# Side-chain changes in a nanobody against a peptidylprolyl isomerase

A tryptophan, grouped with tyrosines, phenylalanines and aliphatic residues, marked the hydrophobic pocket of the target, a peptidylprolyl isomerase. A nanobody directed at this site was altered in steps, each compared with the best design so far, the current lead. All structures and outcomes were computed, not measured.

Target sequence: IGFEEDTIAKNRTGTQPTATSNVTVAYKGYFTNGTTFDQSDSAGISFGLNQVIKGWTEGIPHFKTGGSGILLVPSHLGYGNNAMGPIPGGSALIFDVKLISVN

Starting nanobody: EVQLQASGGGLVQAGGSLRLSCAASGRTISNDSVAWFRQAPGKEREFVTAIIASSGYTSYTDSVKGRFTISRDNAKNTVYLEMNSLKPEDTAVYYCATTSSRSFLMLMPANAYEYWGQGTQVTVSS

Numbering runs sequentially along each chain rather than following an antibody scheme, and every change was in the nanobody. In the starting model, its CDR3 reached the pocket around target Trp56, while CDR2 lay against the target's Ala83 to Pro86 stretch.

## Step 1: S59D, F104V, L105Y, A112V

Nanobody Ser59 hydrogen-bonded to the target's Ala83 backbone, and Ala112 touched target Gln51. Phe104 lay against the target's Phe37, Asp38, Met84, Pro86 and Ile87, and Leu105 against its Tyr27, Val52, Ile53, Trp56 and Phe95. Predicted binding was greatly reduced, and no reliable complex emerged. Shrinking one hydrophobic side chain while enlarging its neighbour may have spoiled the fit, although no single change could be blamed.

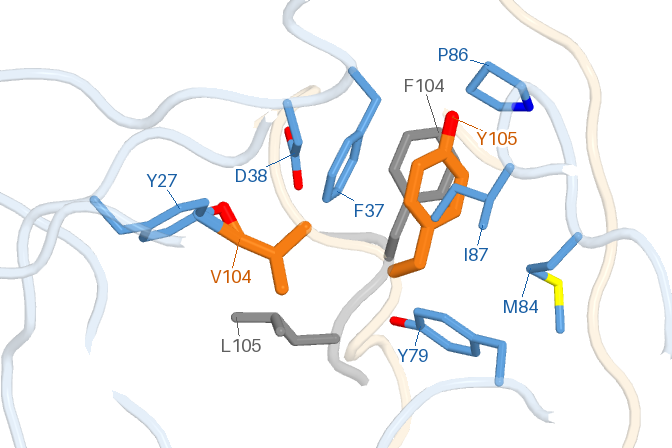
L105Y and F104V near target Tyr27, Phe37 and Tyr79, with old side chains gray, new ones orange and target residues blue. Throughout, dashed lines are the polar contacts of just the one model drawn; the discussion ignores those that don't recur across predictions.

## Step 2: F104H

Only Phe104, whose ring bridged target Phe37 and Met84, was replaced. The variant came out far behind in the prediction and could not be placed with confidence. In these surroundings, the smaller, more polar histidine ring apparently could not make up for the lost hydrophobic contact.

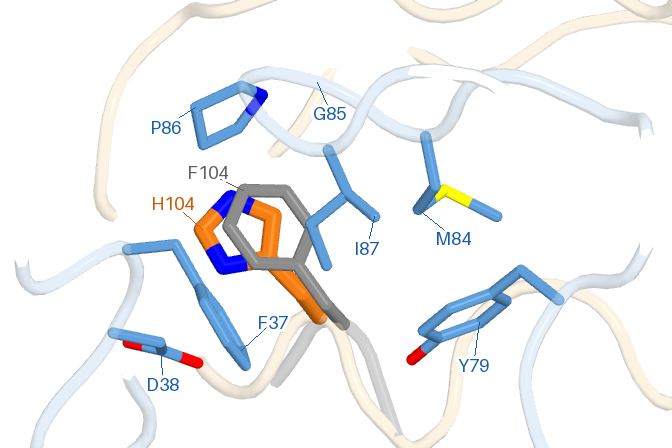
F104H beside target Phe37, Asp38 and Met84.

## Step 3: M108I

Met108 in CDR3 rested on the target's Tyr79, Asn82 and Met84. The change was predicted to be damaging. Isoleucine kept Asn82 and Met84 but lost Tyr79, perhaps because its shorter, branched side chain could not reach all of them from this loop position.

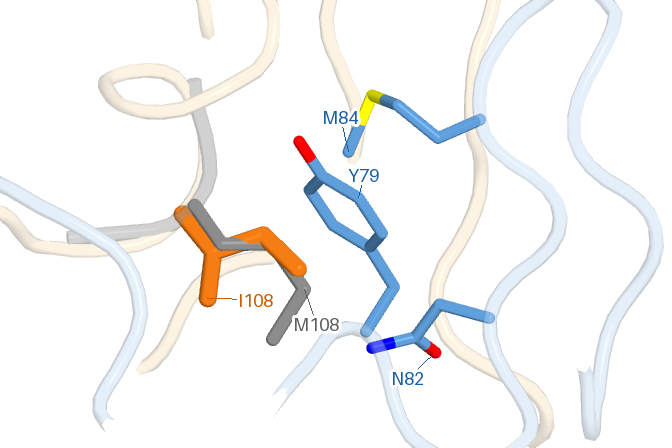
M108I with target Tyr79, Asn82 and Met84.

## Step 4: T58N, F104R, N111R

Thr58 only grazed target Gly85, Phe104 covered the patch around target Phe37, and Asn111 hydrogen-bonded to the target's Asn50 and Gln51. The combination underperformed in silico, with no dependable binding geometry. Long, charged arginines may have suited neither site, but their effects were not separated.

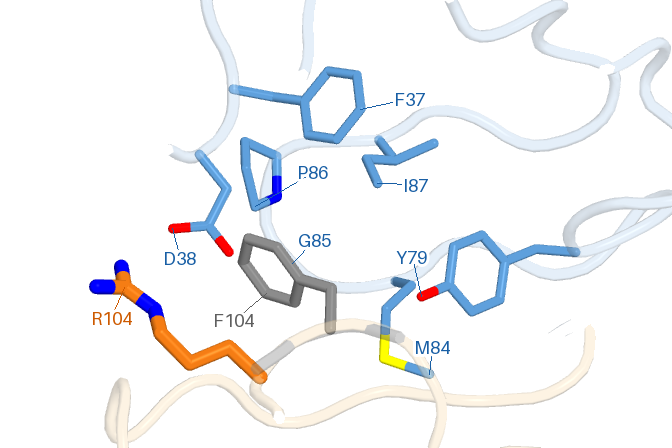
F104R near target Phe37, Asp38 and Met84.

## Step 5: Y57M, S59F, L105M, N111L

Tyr57 lay on target Gly85 and Pro86, Leu105 occupied the pocket, and Ser59 and Asn111 bonded to the target backbone. The result was a large predicted loss and an uncertain pose. Phenylalanine and leucine cannot form those side-chain hydrogen bonds, so the loss need not have come from the methionine in the pocket.

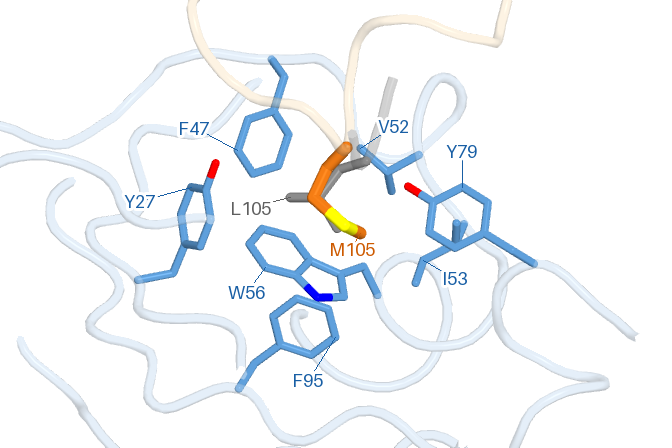
L105M among target Tyr27, Ile53, Trp56 and Phe95.

## Step 6: L105T

Leu105, which contacted target Trp56 and its hydrophobic neighbours, was changed alone. Predicted binding fell sharply, and the nanobody had no well-defined position. Threonine probably left the pocket underfilled while bringing a hydroxyl into largely nonpolar surroundings.

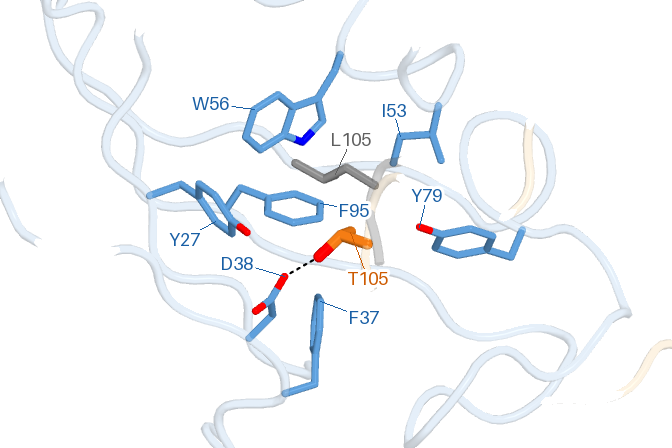
L105T with target Tyr27, Trp56 and Phe95.

## Step 7: S103H, F104Q, M106T, M108S

Ser103 hydrogen-bonded to target Tyr27, while Phe104, Met106 and Met108 touched the target's Phe37, Phe47 and Tyr79, respectively, among other residues. The set was predicted to be highly damaging and gave no credible complex. Removing so much nonpolar surface at once was a plausible cause.

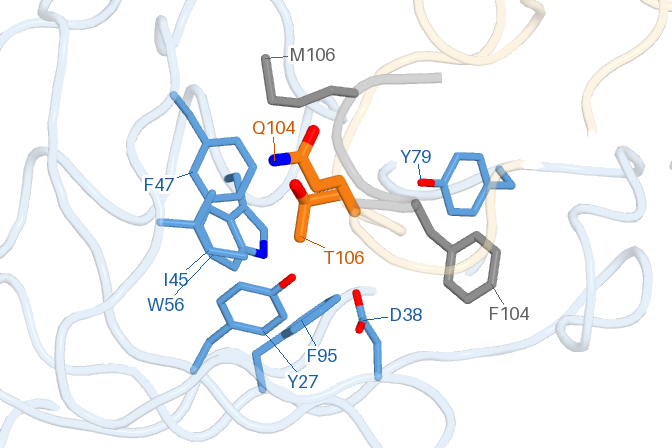
F104Q and M106T near target Asp38, Phe47 and Tyr79.

## Step 8: F104Y, L105N, L107I, A112P

Phe104 and Leu107 both touched target Met84, Leu105 sat in the pocket, and Ala112 met target Gln51. This variant fell far behind in the prediction, its placement unresolved. A polar amide at 105 could have been enough, given the threonine result, though the other changes may have contributed.

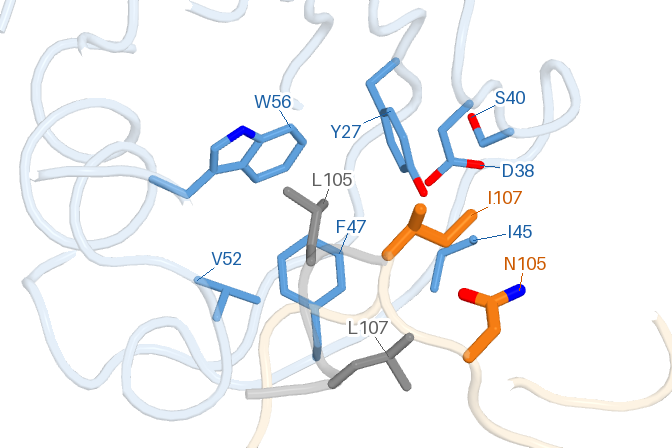
L105N and L107I, overlaid on the earlier design's pose, near target Tyr27, Phe47 and Trp56.

## Step 9: F104H, M106E

Phe104 contacted the target's Phe37 and Met84, and Met106 its Phe47 and Gln51. A large predicted loss followed, again without a trustworthy pose. Because F104H had done similarly alone, this said little about glutamate at 106. The starting design remained the current lead.

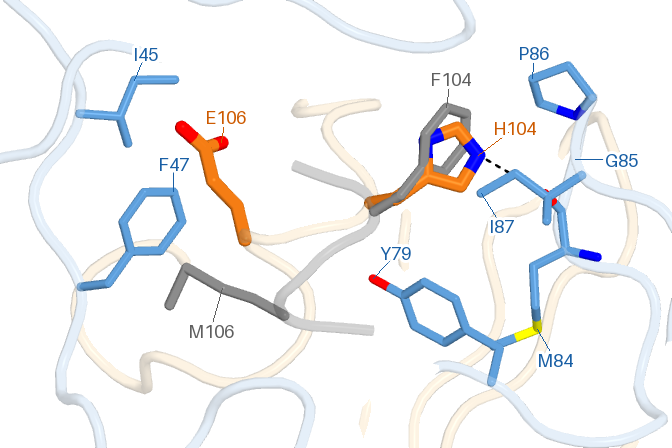
F104H and M106E near target Phe47, Tyr79 and Met84.

## Step 10: Y57I, F104H, M108I, P109N

Tyr57 and Phe104 both touched target Pro86, Met108 lay on target Tyr79, Asn82 and Met84, and Pro109 lay on target Gln51 and Val52. Predicted binding was improved, and the variant became the current lead.

His104 hydrogen-bonded to target Asp38 and Tyr79, and Asn109 to the backbone of target Asn50 and Val52. Ile108 now reached Tyr79, while Ile57 made only faint contact and nanobody Ser103 lost its bond to target Tyr27. F104H and M108I had each been unfavorable alone, so their effect evidently depended on context. Exchanging a rigid proline for a hydrogen-bonding residue may have let the loop resettle, but this was not tested separately.

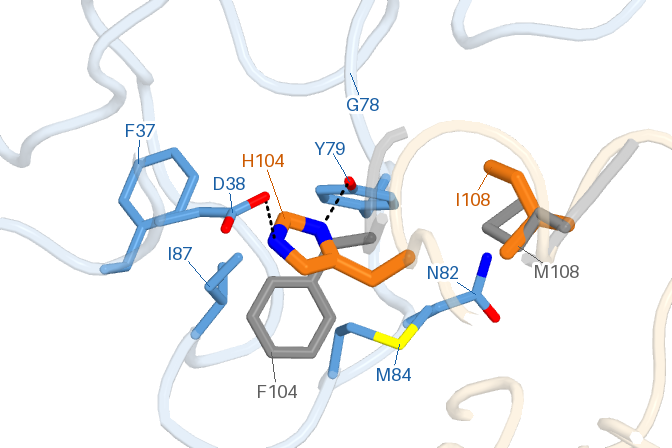
F104H and M108I with target Asp38, Tyr79 and Met84.

## Step 11: M106E

Met106 lay against the target's Phe47 and Gln51. Its replacement was predicted to be advantageous and was carried forward. Glu106 retained only the Phe47 contact, presumably through its nonpolar stem. Elsewhere, framework Tyr60 and Asp62 gained backbone-to-backbone bonds with target Ala83 and Asn81, while nanobody Thr61 and Leu105 each lost a backbone bond. The benefit may have been indirect, since the glutamate's own contacts did not explain it.

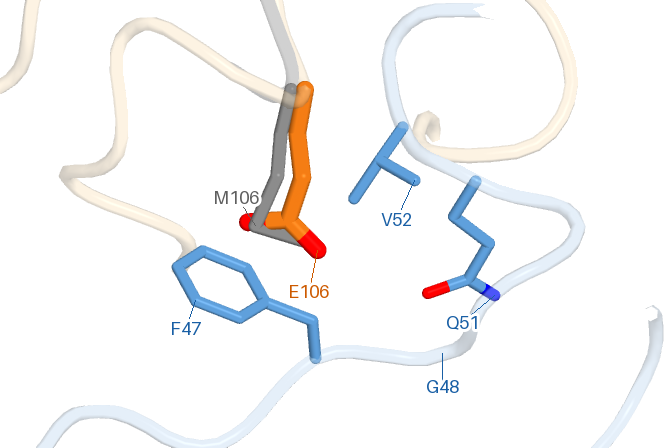
M106E beside target Phe47 and Gln51.

## Step 12: A110E

Ala110 in CDR3 had no persistent contact with the target. Predicted binding was essentially unchanged, and the current lead was kept. Glutamate also found no partner, consistent with a position outside the interface.

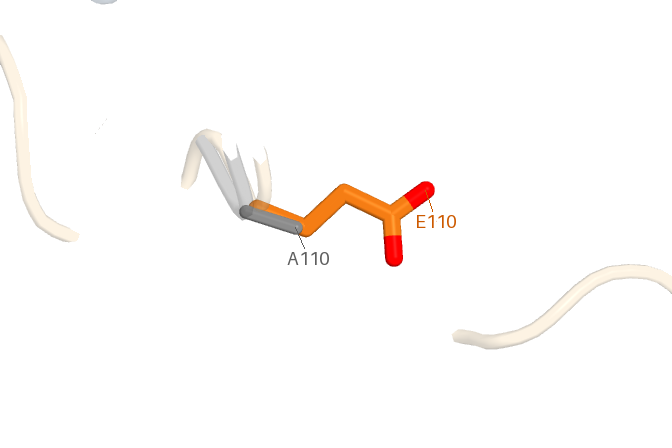
A110E, with no target residue close enough to be drawn.

## Step 13: L105Y

In the current lead, Leu105 touched the target's Tyr27, Phe47, Val52, Ile53, Trp56 and Phe95. Tyrosine underperformed badly in silico and yielded no reliable pose. Its rigid ring and hydroxyl were probably too much for a space that fitted leucine, suggesting that shape mattered as well as hydrophobicity.

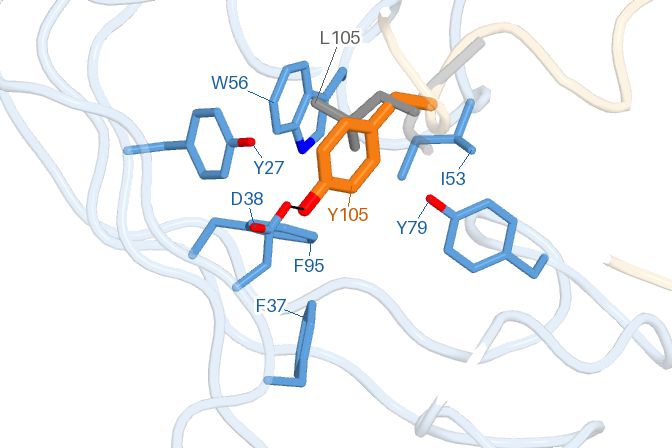
L105Y among target Tyr27, Ile53, Trp56 and Phe95.

## Step 14: S54G, L107A

Ser54 in CDR2 made no lasting contact, and Leu107 touched target Met84. The pair came out ahead in the prediction and defined the new lead. Gly54 stayed clear of the target, while Ala107 still reached Met84. Nanobody Ile57 also settled onto Met84 and His104 regained contact with target Phe37, although the Asp62 bond to target Asn81 was lost. Extra room or flexibility may have allowed this adjustment, but neither change could be credited alone.

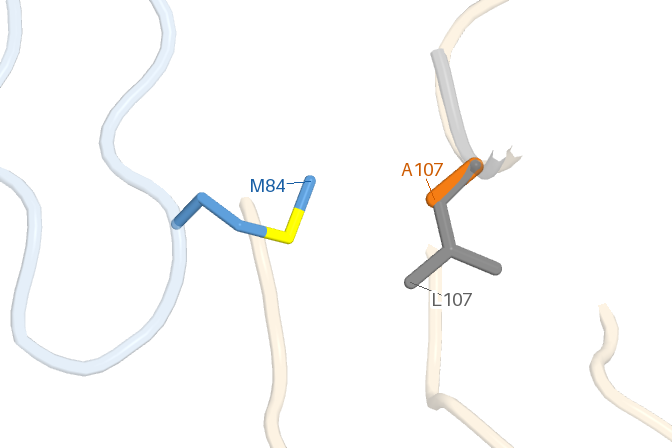
L107A next to target Met84.

## Step 15: N31T, H104L, N109T

Asn31 in CDR1 had no stable contact. His104 hydrogen-bonded to target Asp38 and Tyr79, and Asn109 to the backbone of target Asn50 and Val52. Predicted binding was reduced. Leu104 lost the histidine's side-chain bonds and its Phe37 contact, Thr109 kept the bond to Val52 but not Asn50, and Thr31 remained unengaged. The thinner polar network was a likely cause, though either interface position could have been responsible.

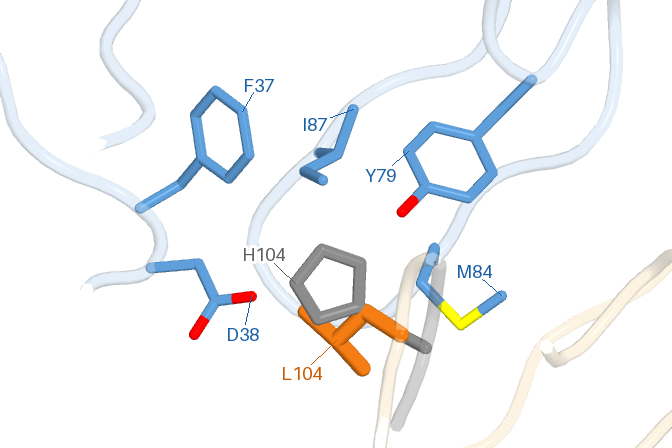
H104L near target Phe37, Asp38 and Tyr79.

## Step 16: I52Y, S59Y, N109H

Nanobody Ile52 only brushed target Met84, while Ser59 and Asn109 bonded to the target backbone at Ala83 and at Asn50 and Val52, respectively. The changes were predicted to be severely damaging, leaving the pose in doubt. Rings replacing smaller side chains may have crowded the interface and broken those bonds.

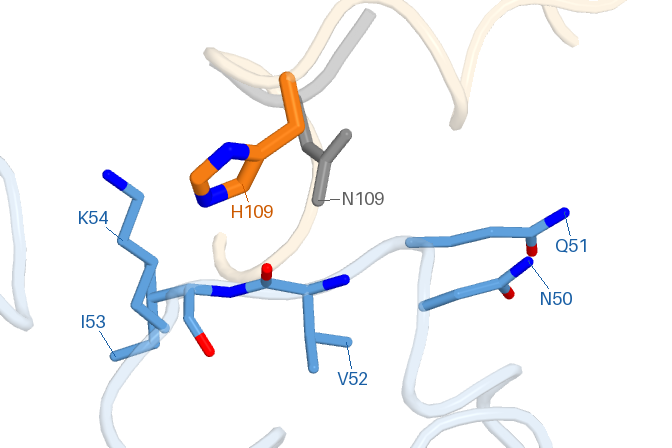
N109H, overlaid on the earlier design's pose, beside target Asn50, Gln51 and Val52.

## Step 17: I57S, L105K

Ile57 rested on target Met84, and Leu105 filled the pocket at target Trp56. The predicted loss was large, with no convincing complex. Burying a charged lysine among hydrophobic residues was the likelier cause, although serine also removed nonpolar surface.

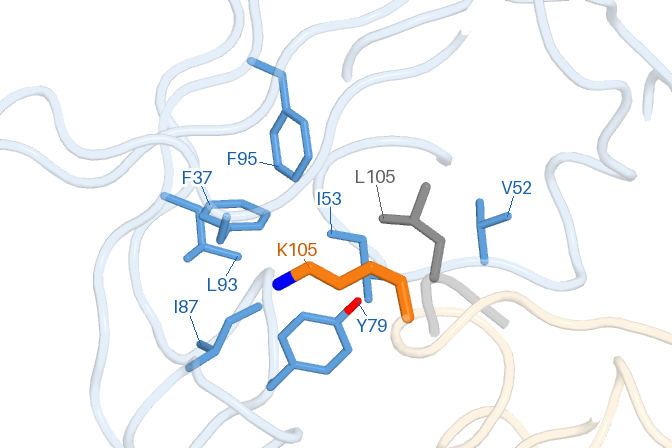
L105K, overlaid on the earlier design's pose, near target Ile53, Tyr79 and Phe95.

## Step 18: H104E, E106Q, A107M

His104 hydrogen-bonded to target Asp38 and Tyr79, Glu106 touched target Phe47, and Ala107 touched target Met84. The variant outperformed the current lead in silico and replaced it.

Gln106 kept Phe47 and added a hydrogen bond to target Gln51, while Met107 lay on Met84. Framework Asp62 regained its bond to target Asn81, and Lys65 reached target Ala83. Glu104 kept the backbone bond to Tyr79 but brought a negative charge close to Asp38, which would normally be unfavorable. The new contacts may have outweighed that repulsion, so the result did not establish a preference for glutamate.

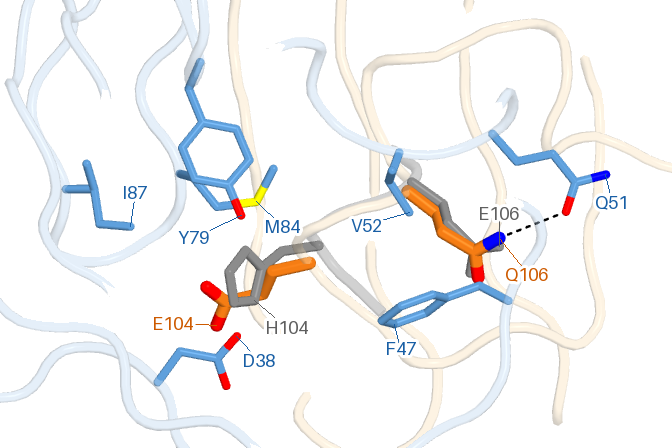
H104E and E106Q with target Asp38, Phe47 and Gln51.

## Step 19: I52L, N111P, A112P

Nanobody Ile52 and Ala112 made only marginal contact with target Met84 and Gln51, respectively. Asn111 bonded to target Asn50 through its side chain and to Gln51 through its backbone. Predicted binding was greatly reduced, and no pose was well supported. Proline lacks both asparagine's amide and a backbone NH, and consecutive prolines may also have distorted the loop.

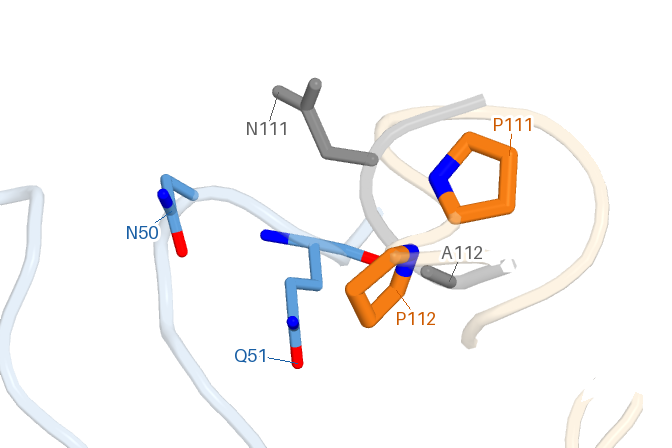
N111P and A112P, overlaid on the earlier design's pose, beside target Asn50 and Gln51.

## The resulting design

The design from step 18 was the best overall, far ahead of the start in the prediction and with a confidently modelled interface. It carried S54G, Y57I, F104E, M106Q, L107M, M108I and P109N.

Final nanobody: EVQLQASGGGLVQAGGSLRLSCAASGRTISNDSVAWFRQAPGKEREFVTAIIAGSGITSYTDSVKGRFTISRDNAKNTVYLEMNSLKPEDTAVYYCATTSSRSELQMINANAYEYWGQGTQVTVSS

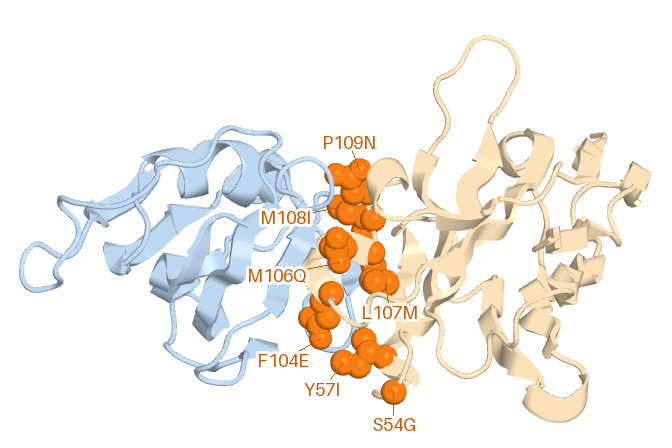
The whole final complex, with the target pale blue, the nanobody pale orange and side chains that differ from the start as orange spheres.

## What the predictions favor at this site

Above all, the predictions favored leucine at nanobody position 105, enclosed by the target's Tyr27, Phe47, Val52, Ile53, Trp56 and Phe95 and held by backbone bonds to its Ile53 and Tyr79. Every variant that replaced it suffered a large predicted loss, including the single changes to threonine and tyrosine.

Around this anchor, they favored compact polar side chains that bonded to the target backbone: Ser59 to Ala83, Asn109 to Asn50 and Val52, and Asn111 to Asn50. These positions were changed only in combinations, so the evidence was less direct. Nonpolar residues at nanobody positions 57, 107 and 108 covered the target's Met84 and Tyr79, with either alanine or methionine serving at 107. At 106, glutamate or glutamine could lie against target Phe47, and glutamine also bonded to Gln51. Position 104 depended on context, with phenylalanine, histidine and glutamate each appearing in a lead that kept its backbone bond to target Tyr79.

The predictions argued against polar, charged or bulky aromatic residues in the pocket and, more tentatively, against rings at nanobody position 59, paired prolines at 111 and 112, and stripping several hydrophobic contacts from CDR3 without supplying new interactions.